Designing a minibinder against a DUF4142 protein

The starting design is a minibinder of 79 residues that rests its second and third helices against a largely helical surface of its target, a DUF4142 domain-containing protein from Hyphomicrobiales. The structures and binding effects described here are plausible, but they are computed predictions, not measurements.

Target sequence: MTQSSTIRLAIVAVTALAFNSFPITGSAQDNALSPQEFADTAAASNTFEIEADGVAMEKAKDEAARTFAKDMISDHENAGLALAMAAKEDNIQVDVTLDEQHRKQLDALKAASETDFDQAYLSTQVLAHEEAVKLFDEYAQSNNSGALKSFAEKTLGTLRAHNVRIHGLTKK

Starting binder: QDFREYFNDEEEFERFFSILGDVIEKLIEEFKENDVNFSLEEIYEKLLKYVDDSEEGKQIARRAAARLHRYLQRLKEER

Folding the sequences together gives this model.
Amino acid sequence: MTQSSTIRLAIVAVTALAFNSFPITGSAQDNALSPQEFADTAAASNTFEIEADGVAMEKAKDEAARTFAKDMISDHENAGLALAMAAKEDNIQVDVTLDEQHRKQLDALKAASETDFDQAYLSTQVLAHEEAVKLFDEYAQSNNSGALKSFAEKTLGTLRAHNVRIHGLTKK
Amino acid sequence: QDFREYFNDEEEFERFFSILGDVIEKLIEEFKENDVNFSLEEIYEKLLKYVDDSEEGKQIARRAAARLHRYLQRLKEER
């Protein structure tokens, strides 16, 4: 159970740390993110989703997981363009690069063994979609205005549907 | 790093590339030779001109733009 077990435990640990993470952007309890903070956080999350699903298309053995990954790539590529267009309308430049935390999560998925991958992927997707629903819901209900708020409002239903699907795929 | 790797199988790549291959290659060449940094919206608008005016055509342009943008961002980071 030394460092070699870390690959299997790292996926679990990354998942647990994501639950224990502070809100990515929130420092004030009474407001949603600024438009810039929302756009950057949503873009990083969306980039991570597409990258993680690409890994699943290569490595997942469970057909339901592969079907989920394929659908997520399509929906999140559409969402990424909608985000970029909404940000442009609001005069916001979006940073689509992965932050360090998402890069570590992606690396852990890439490193997962053949036997561990499907569970690691599904667990990662549960956490990622729970966080995305929270982020979009908070921004959609905020006092913000503009195209980014409209984008959050329009996308929230899709993210909730994704969240229901991924919880249905996870096993105990 | 090859742009083809951004597609999950050869059949998908060939479908997209048969429609958009020439413009995609031109955009990659402009990035590499002229250091042109295309936004996702700019790529989408350029690709949209080469698909038919249907939901399927627009979806082809959206997906190709997303993948080309990711590829070019990766190349930019490698510099």

On the binder's second helix, L40 and Y44 lean on target L81, and E41 lies against target A84 and K88. On the third, Q59 hydrogen bonds to target N78, R62 meets target L81 and R70 meets target I50. Binder A66 and R67 both touch target E77, with R67 forming a salt bridge, and binder R74 pairs with target E51. In a loop, binder N8 touches target M57.

Each trial alters the parent sequence, meaning the best design so far, and is compared with it. Substitutions are always in the binder.

The first trial is R to A at position 67, replacing the arginine paired with target E77. The variant is expected to be a much weaker binder. It has no reliable docked position, probably because alanine offers the glutamate neither charge nor reach.

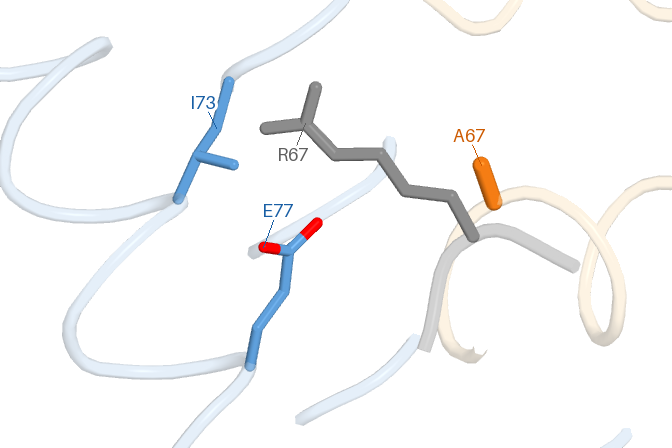
R to A at position 67 near target I73 and E77, with the old side chain gray, the new one orange and target residues blue. These views use one predicted model apiece and draw its polar contacts as dashes; the text goes by what most predictions agree on, which may be fewer bonds.

Next come R to H at position 63, R to Y at 67 and E to L at 77. Binder R63 grazes target E77, R67 bridges to it, and the binder's own E77 grazes target T97. A much weaker binder is expected, and its placement is uncertain. Losing the charge at 67 is a plausible cause, though the substitutions cannot be separated.

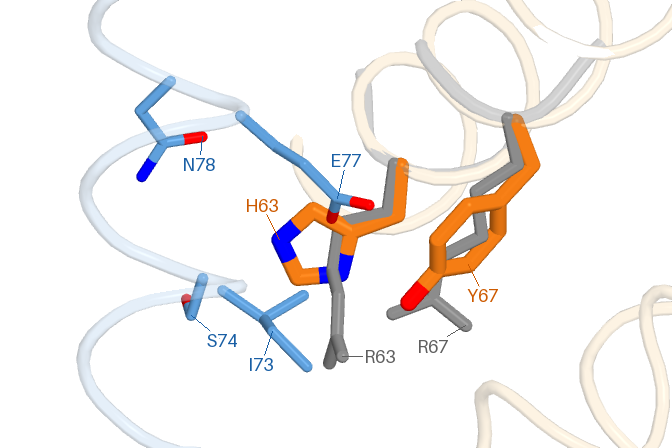
R to Y at 67 and R to H at 63, overlaid on the parent's pose near target S74 and E77.

R to K at position 67 again replaces the partner of target E77. This is expected to be a much stronger binder, and it becomes the parent sequence. Lysine keeps the packing and salt bridge, while binder R62 gains a hydrogen bond to target N78 and R63 settles against target S74. The smaller charged tip may let the helix seat better.

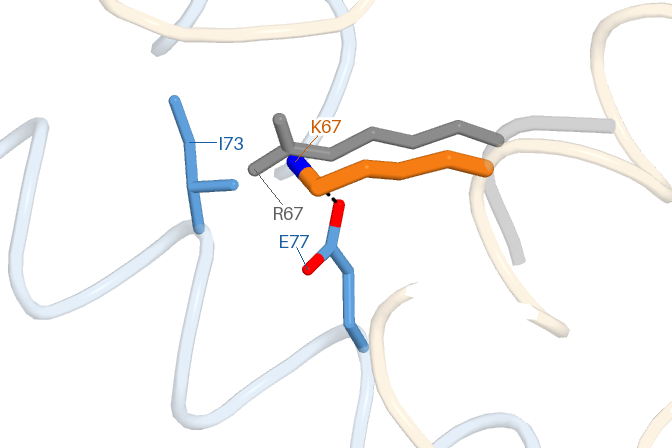
R to K at position 67, with target I73 and E77.

R to Q at position 70 changes a residue that, in this parent, lies on target I50 and pairs with target E51. The expectation is a much weaker binder, with no dependable pose. Glutamine is shorter and neutral, which suggests that this spot needs arginine's reach, its charge or both.

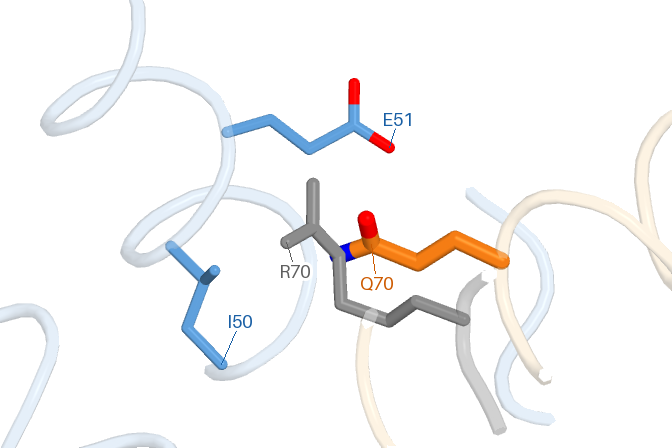
R to Q at position 70, with target I50 and E51.

The next trial combines L to F at position 40, R to E at 62 and K to I at 67. Binder L40 and R62 touch target L81, R62 also bonds to target N78, and K67 pairs with target E77. The combination is expected to be a much weaker binder and cannot be placed with confidence. Removing one positive charge and reversing another near an acidic target residue is a likely problem.

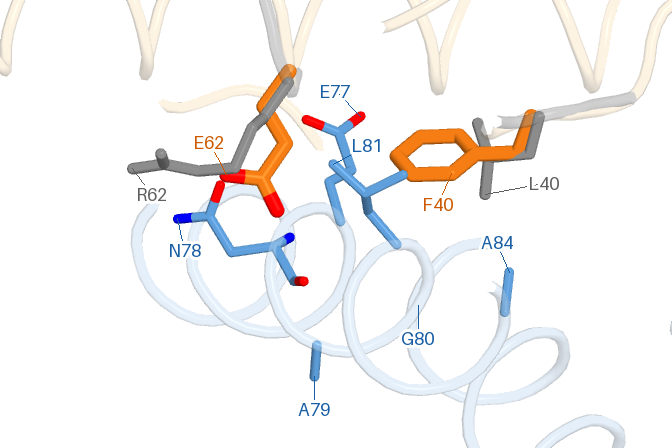
R to E at 62 and L to F at 40, overlaid on the parent's pose near target N78, L81 and A84.

Another set is L to W at position 40, Y to D at 44 and R to Q at 63. Binder L40 and Y44 cover target L81, while R63 touches target S74 and bridges to target E77. This variant is expected to be a much weaker binder. It docks differently, with W40 on target L33, S34 and P35, Q63 on target Q36, and D44 making no consistent contact. Disrupting the hydrophobic cover over L81 may contribute to the move.

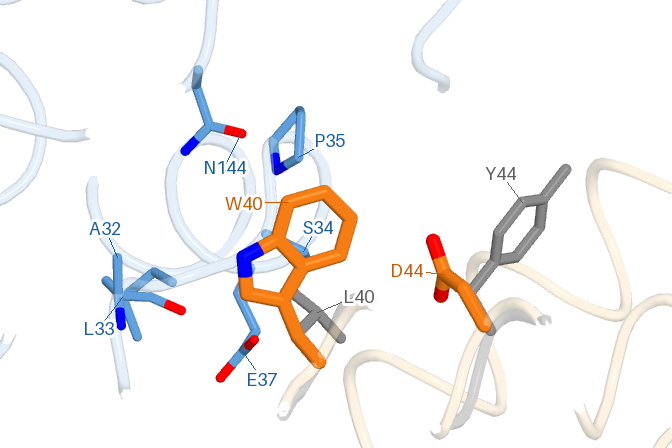
L to W at 40 and Y to D at 44, with the parent overlaid on the variant's pose near target L33, S34 and P35.

E to A at position 41 trims a side chain resting on target A84 and M85. A much weaker binder is expected. Alanine only skims those residues and target K88, and binder N8 leaves target M57. Binder E45 picks up a salt bridge to K88, which apparently cannot replace the lost packing.

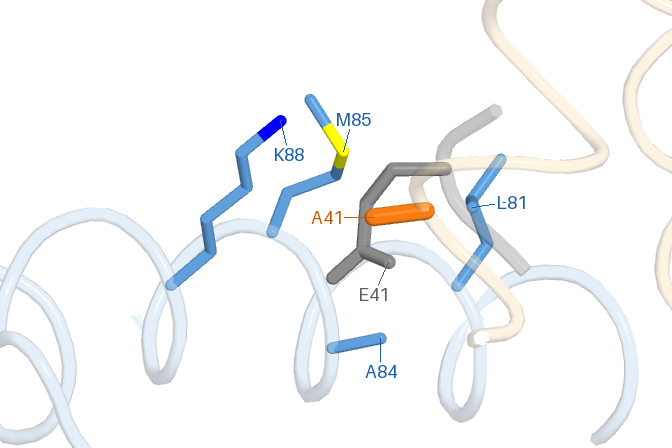
E to A at position 41, with target A84, M85 and K88.

R to M at position 62, R to Y at 63 and Q to I at 73 come together. The arginines contact target N78, L81, S74 and E77 between them, and binder Q73 brushes target V96. The result is expected to be a much weaker binder, with no trustworthy pose. Giving up the polar bonds to both N78 and E77 may be the cost.

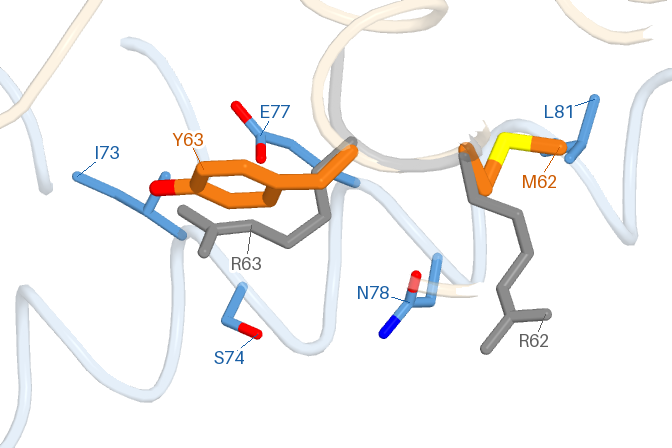
R to Y at 63 and R to M at 62, overlaid on the parent's pose near target S74, E77, N78 and L81.

E to R at position 41 reverses the charge of the residue on target A84 and M85. It is expected to give a much weaker binder. The arginine lies against target K88 instead, where the like charges probably repel.

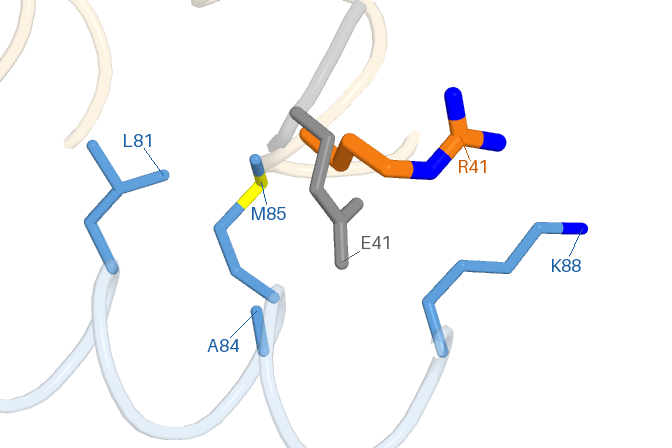
E to R at position 41, with target A84, M85 and K88.

Q to V at position 73 alters a residue in slight contact with target V96. The variant is expected to be a stronger binder and is the new parent sequence. Valine only brushes target V96 and T97, so its own contacts explain little. Elsewhere, binder E41 trades its contact with target A84 for a salt bridge to target K88, which may help.

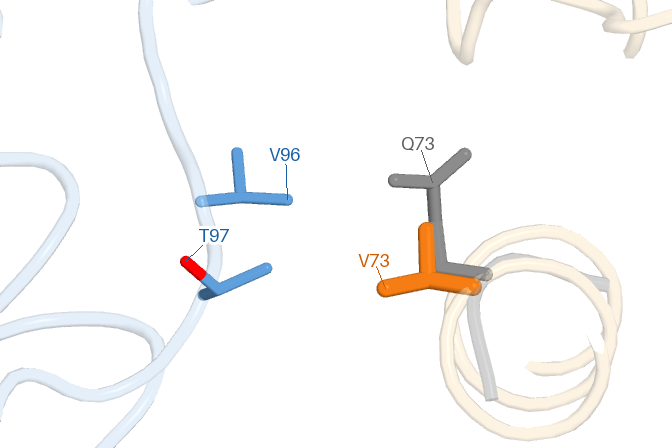
Q to V at position 73, with target V96 and T97.

Next are E to D at position 42, R to T at 62 and K to R at 67. Binder E42 has no lasting target contact, R62 meets target N78 and L81, and K67 pairs with target E77. This is expected to be about as strong a binder as the parent, which stays. T62 retains L81, R67 retains the salt bridge, and D42 grazes target K88. Binder R63 now hydrogen bonds to target N78 and the backbone of S74, and Y44 reaches target M85, perhaps offsetting the lost bond from 62 and the departure of N8 from target M57.

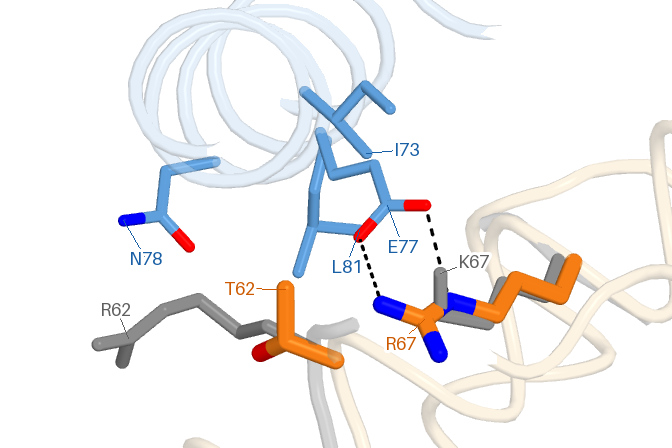
R to T at 62 and K to R at 67, with target E77, N78 and L81.

Y to K at position 50 changes a residue with no regular target contact. An equally strong binder, more or less, is expected, and the parent is kept. Lysine also stays clear of the target, which probably explains the indifference, although binder E77 gains a salt bridge to target R103.

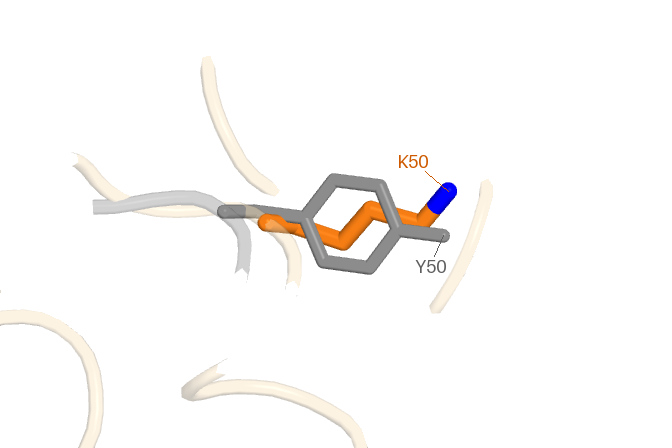
Y to K at position 50, with no target residue close enough to draw.

The following trial makes R to Y at position 62, K to H at 67 and R to K at 70. These residues meet target N78 and L81, target E77, and target I50 and E51, respectively. The variant is expected to be a much weaker binder, and its docking is unresolved. Mostly neutral histidine may serve E77 poorly, but any of the substitutions could be responsible.

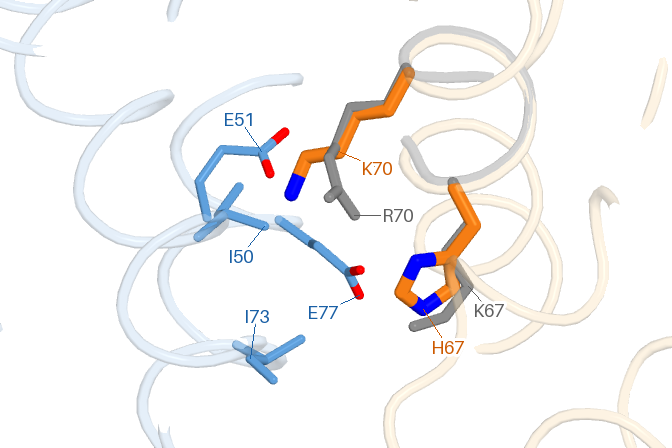
R to K at 70 and K to H at 67, overlaid on the parent's pose near target I50, E51 and E77.

E to A at position 41 returns, now in a parent whose glutamate touches target M85 and bridges to target K88. It is expected to be a weaker binder. Alanine again makes only glancing contact and binder N8 leaves target M57. New contacts from binder E45 to target K88 and from H69 to target V96 seem not to compensate.

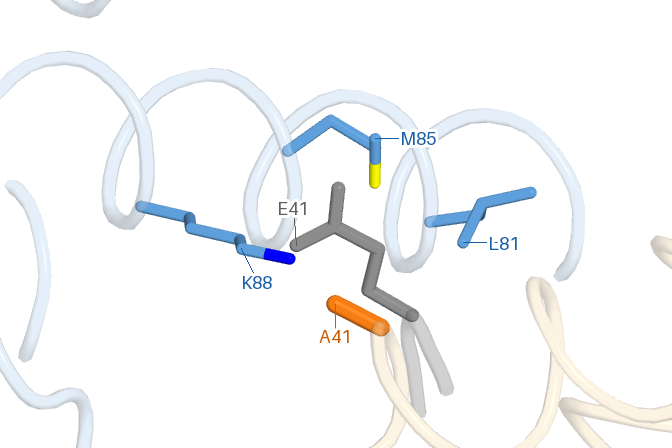
E to A at position 41, with target L81, M85 and K88.

E to W at position 41 puts a large ring in place of that same contact with target M85 and K88. Here a weaker binder is expected. Tryptophan lies against K88 but loses M85 and the salt bridge, while binder R74 pairs with target E51. Bulk alone appears insufficient.

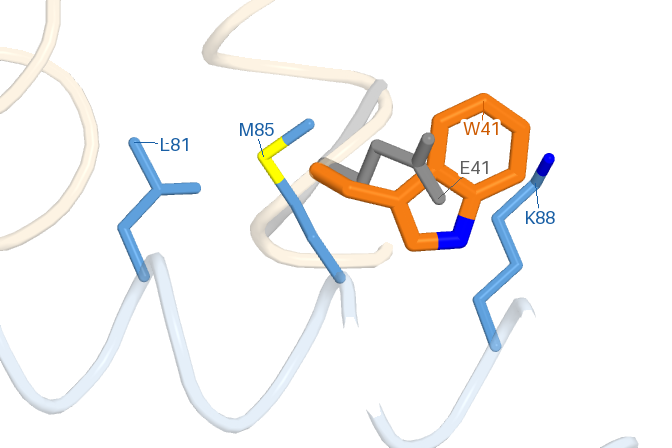
E to W at position 41, with target L81, M85 and K88.

Then come E to Y at position 41, R to T at 62 and R to H at 63. Binder E41 meets target M85 and K88, R62 meets target N78 and L81, and R63 touches target S74 and bridges to target E77. Together they are expected to make a stronger binder, which becomes the parent sequence. Y41 covers both M85 and K88, T62 fits against N78 and L81, and H63 keeps S74 while hydrogen bonding to E77. Binder H69 gains target V96, and N8 loses target M57. Close packing may be making up for the lost salt bridges, though no single substitution can take the credit.

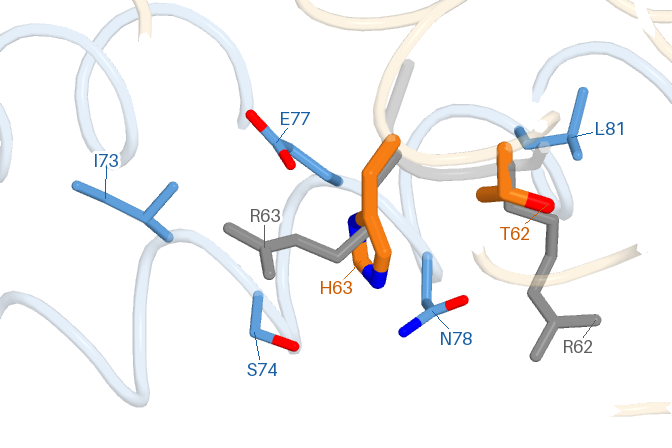
R to H at 63 and R to T at 62, with target S74, E77, N78 and L81.

A to K at position 66 lengthens a side chain that sits against target E77. The variant is expected to be a much weaker binder, with no convincing pose. Despite the complementary charge, there is probably too little room for lysine where the helices meet.

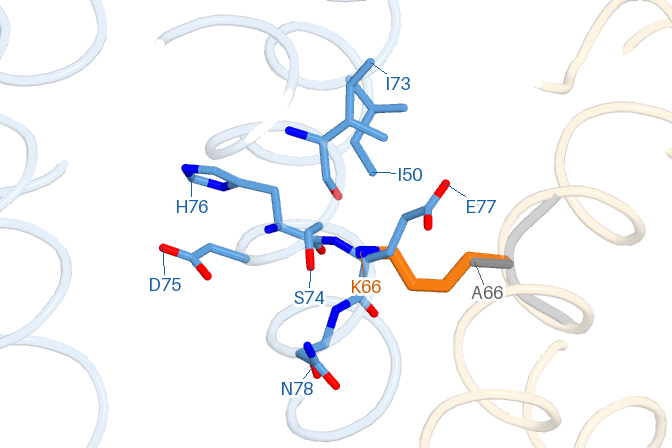
A to K at position 66, overlaid on the parent's pose near target I73, S74 and E77.

T to W at position 62 is joined by H to L at 69 and E to Q at 77. Binder T62 rests on target N78 and L81, H69 rests on target V96, and binder E77 pairs with target R103 in this parent. A much weaker binder is expected, and no pose is well supported. Crowding at 62 or the loss of the R103 pairing could each contribute.

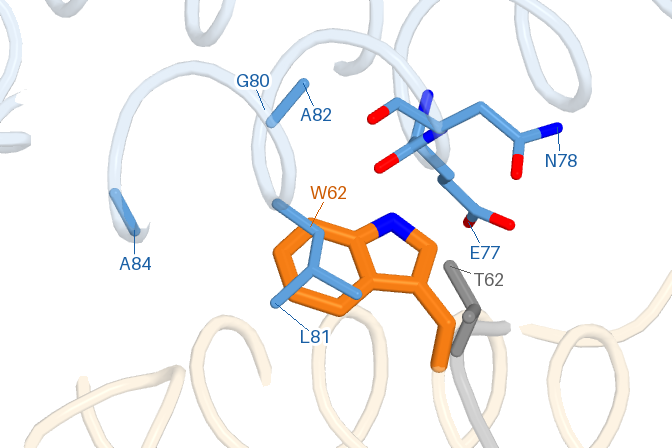
T to W at position 62, overlaid on the parent's pose near target E77, N78 and L81.

The best design overall carries Y41, T62, H63, K67 and V73. It has a confidently modelled interface and is expected to be a much stronger binder than the starting design.

Final binder: QDFREYFNDEEEFERFFSILGDVIEKLIEEFKENDVNFSLYEIYEKLLKYVDDSEEGKQIATHAAAKLHRYLVRLKEER

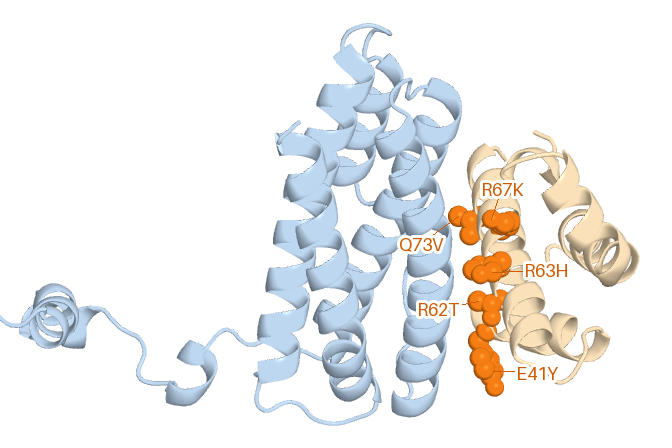
The final complex, with the target pale blue, the binder pale orange and side chains that differ from the start as orange spheres.

The predictions favor a binder built around target E77, with a positive residue at binder position 67, preferably lysine, a small alanine at 66 and a polar partner such as histidine at 63. They also favor arginine at 70, spanning target I50 and E51. Binder L40, Y44 and T62 cover target L81 in the best model, while Q59 bonds to target N78. Position 41 does best with a side chain that reaches target M85 as well as K88, as glutamate and tyrosine can. At the edge, valine is preferred to glutamine at 73, binder H69 meets target V96, and binder E77 pairs with target R103.

The predictions argue against neutral residues at binder positions 67 and 70, a long side chain at 66, and alanine, arginine or tryptophan at 41. Large rings at 40 and 62 also fare poorly, though they appear only alongside other substitutions.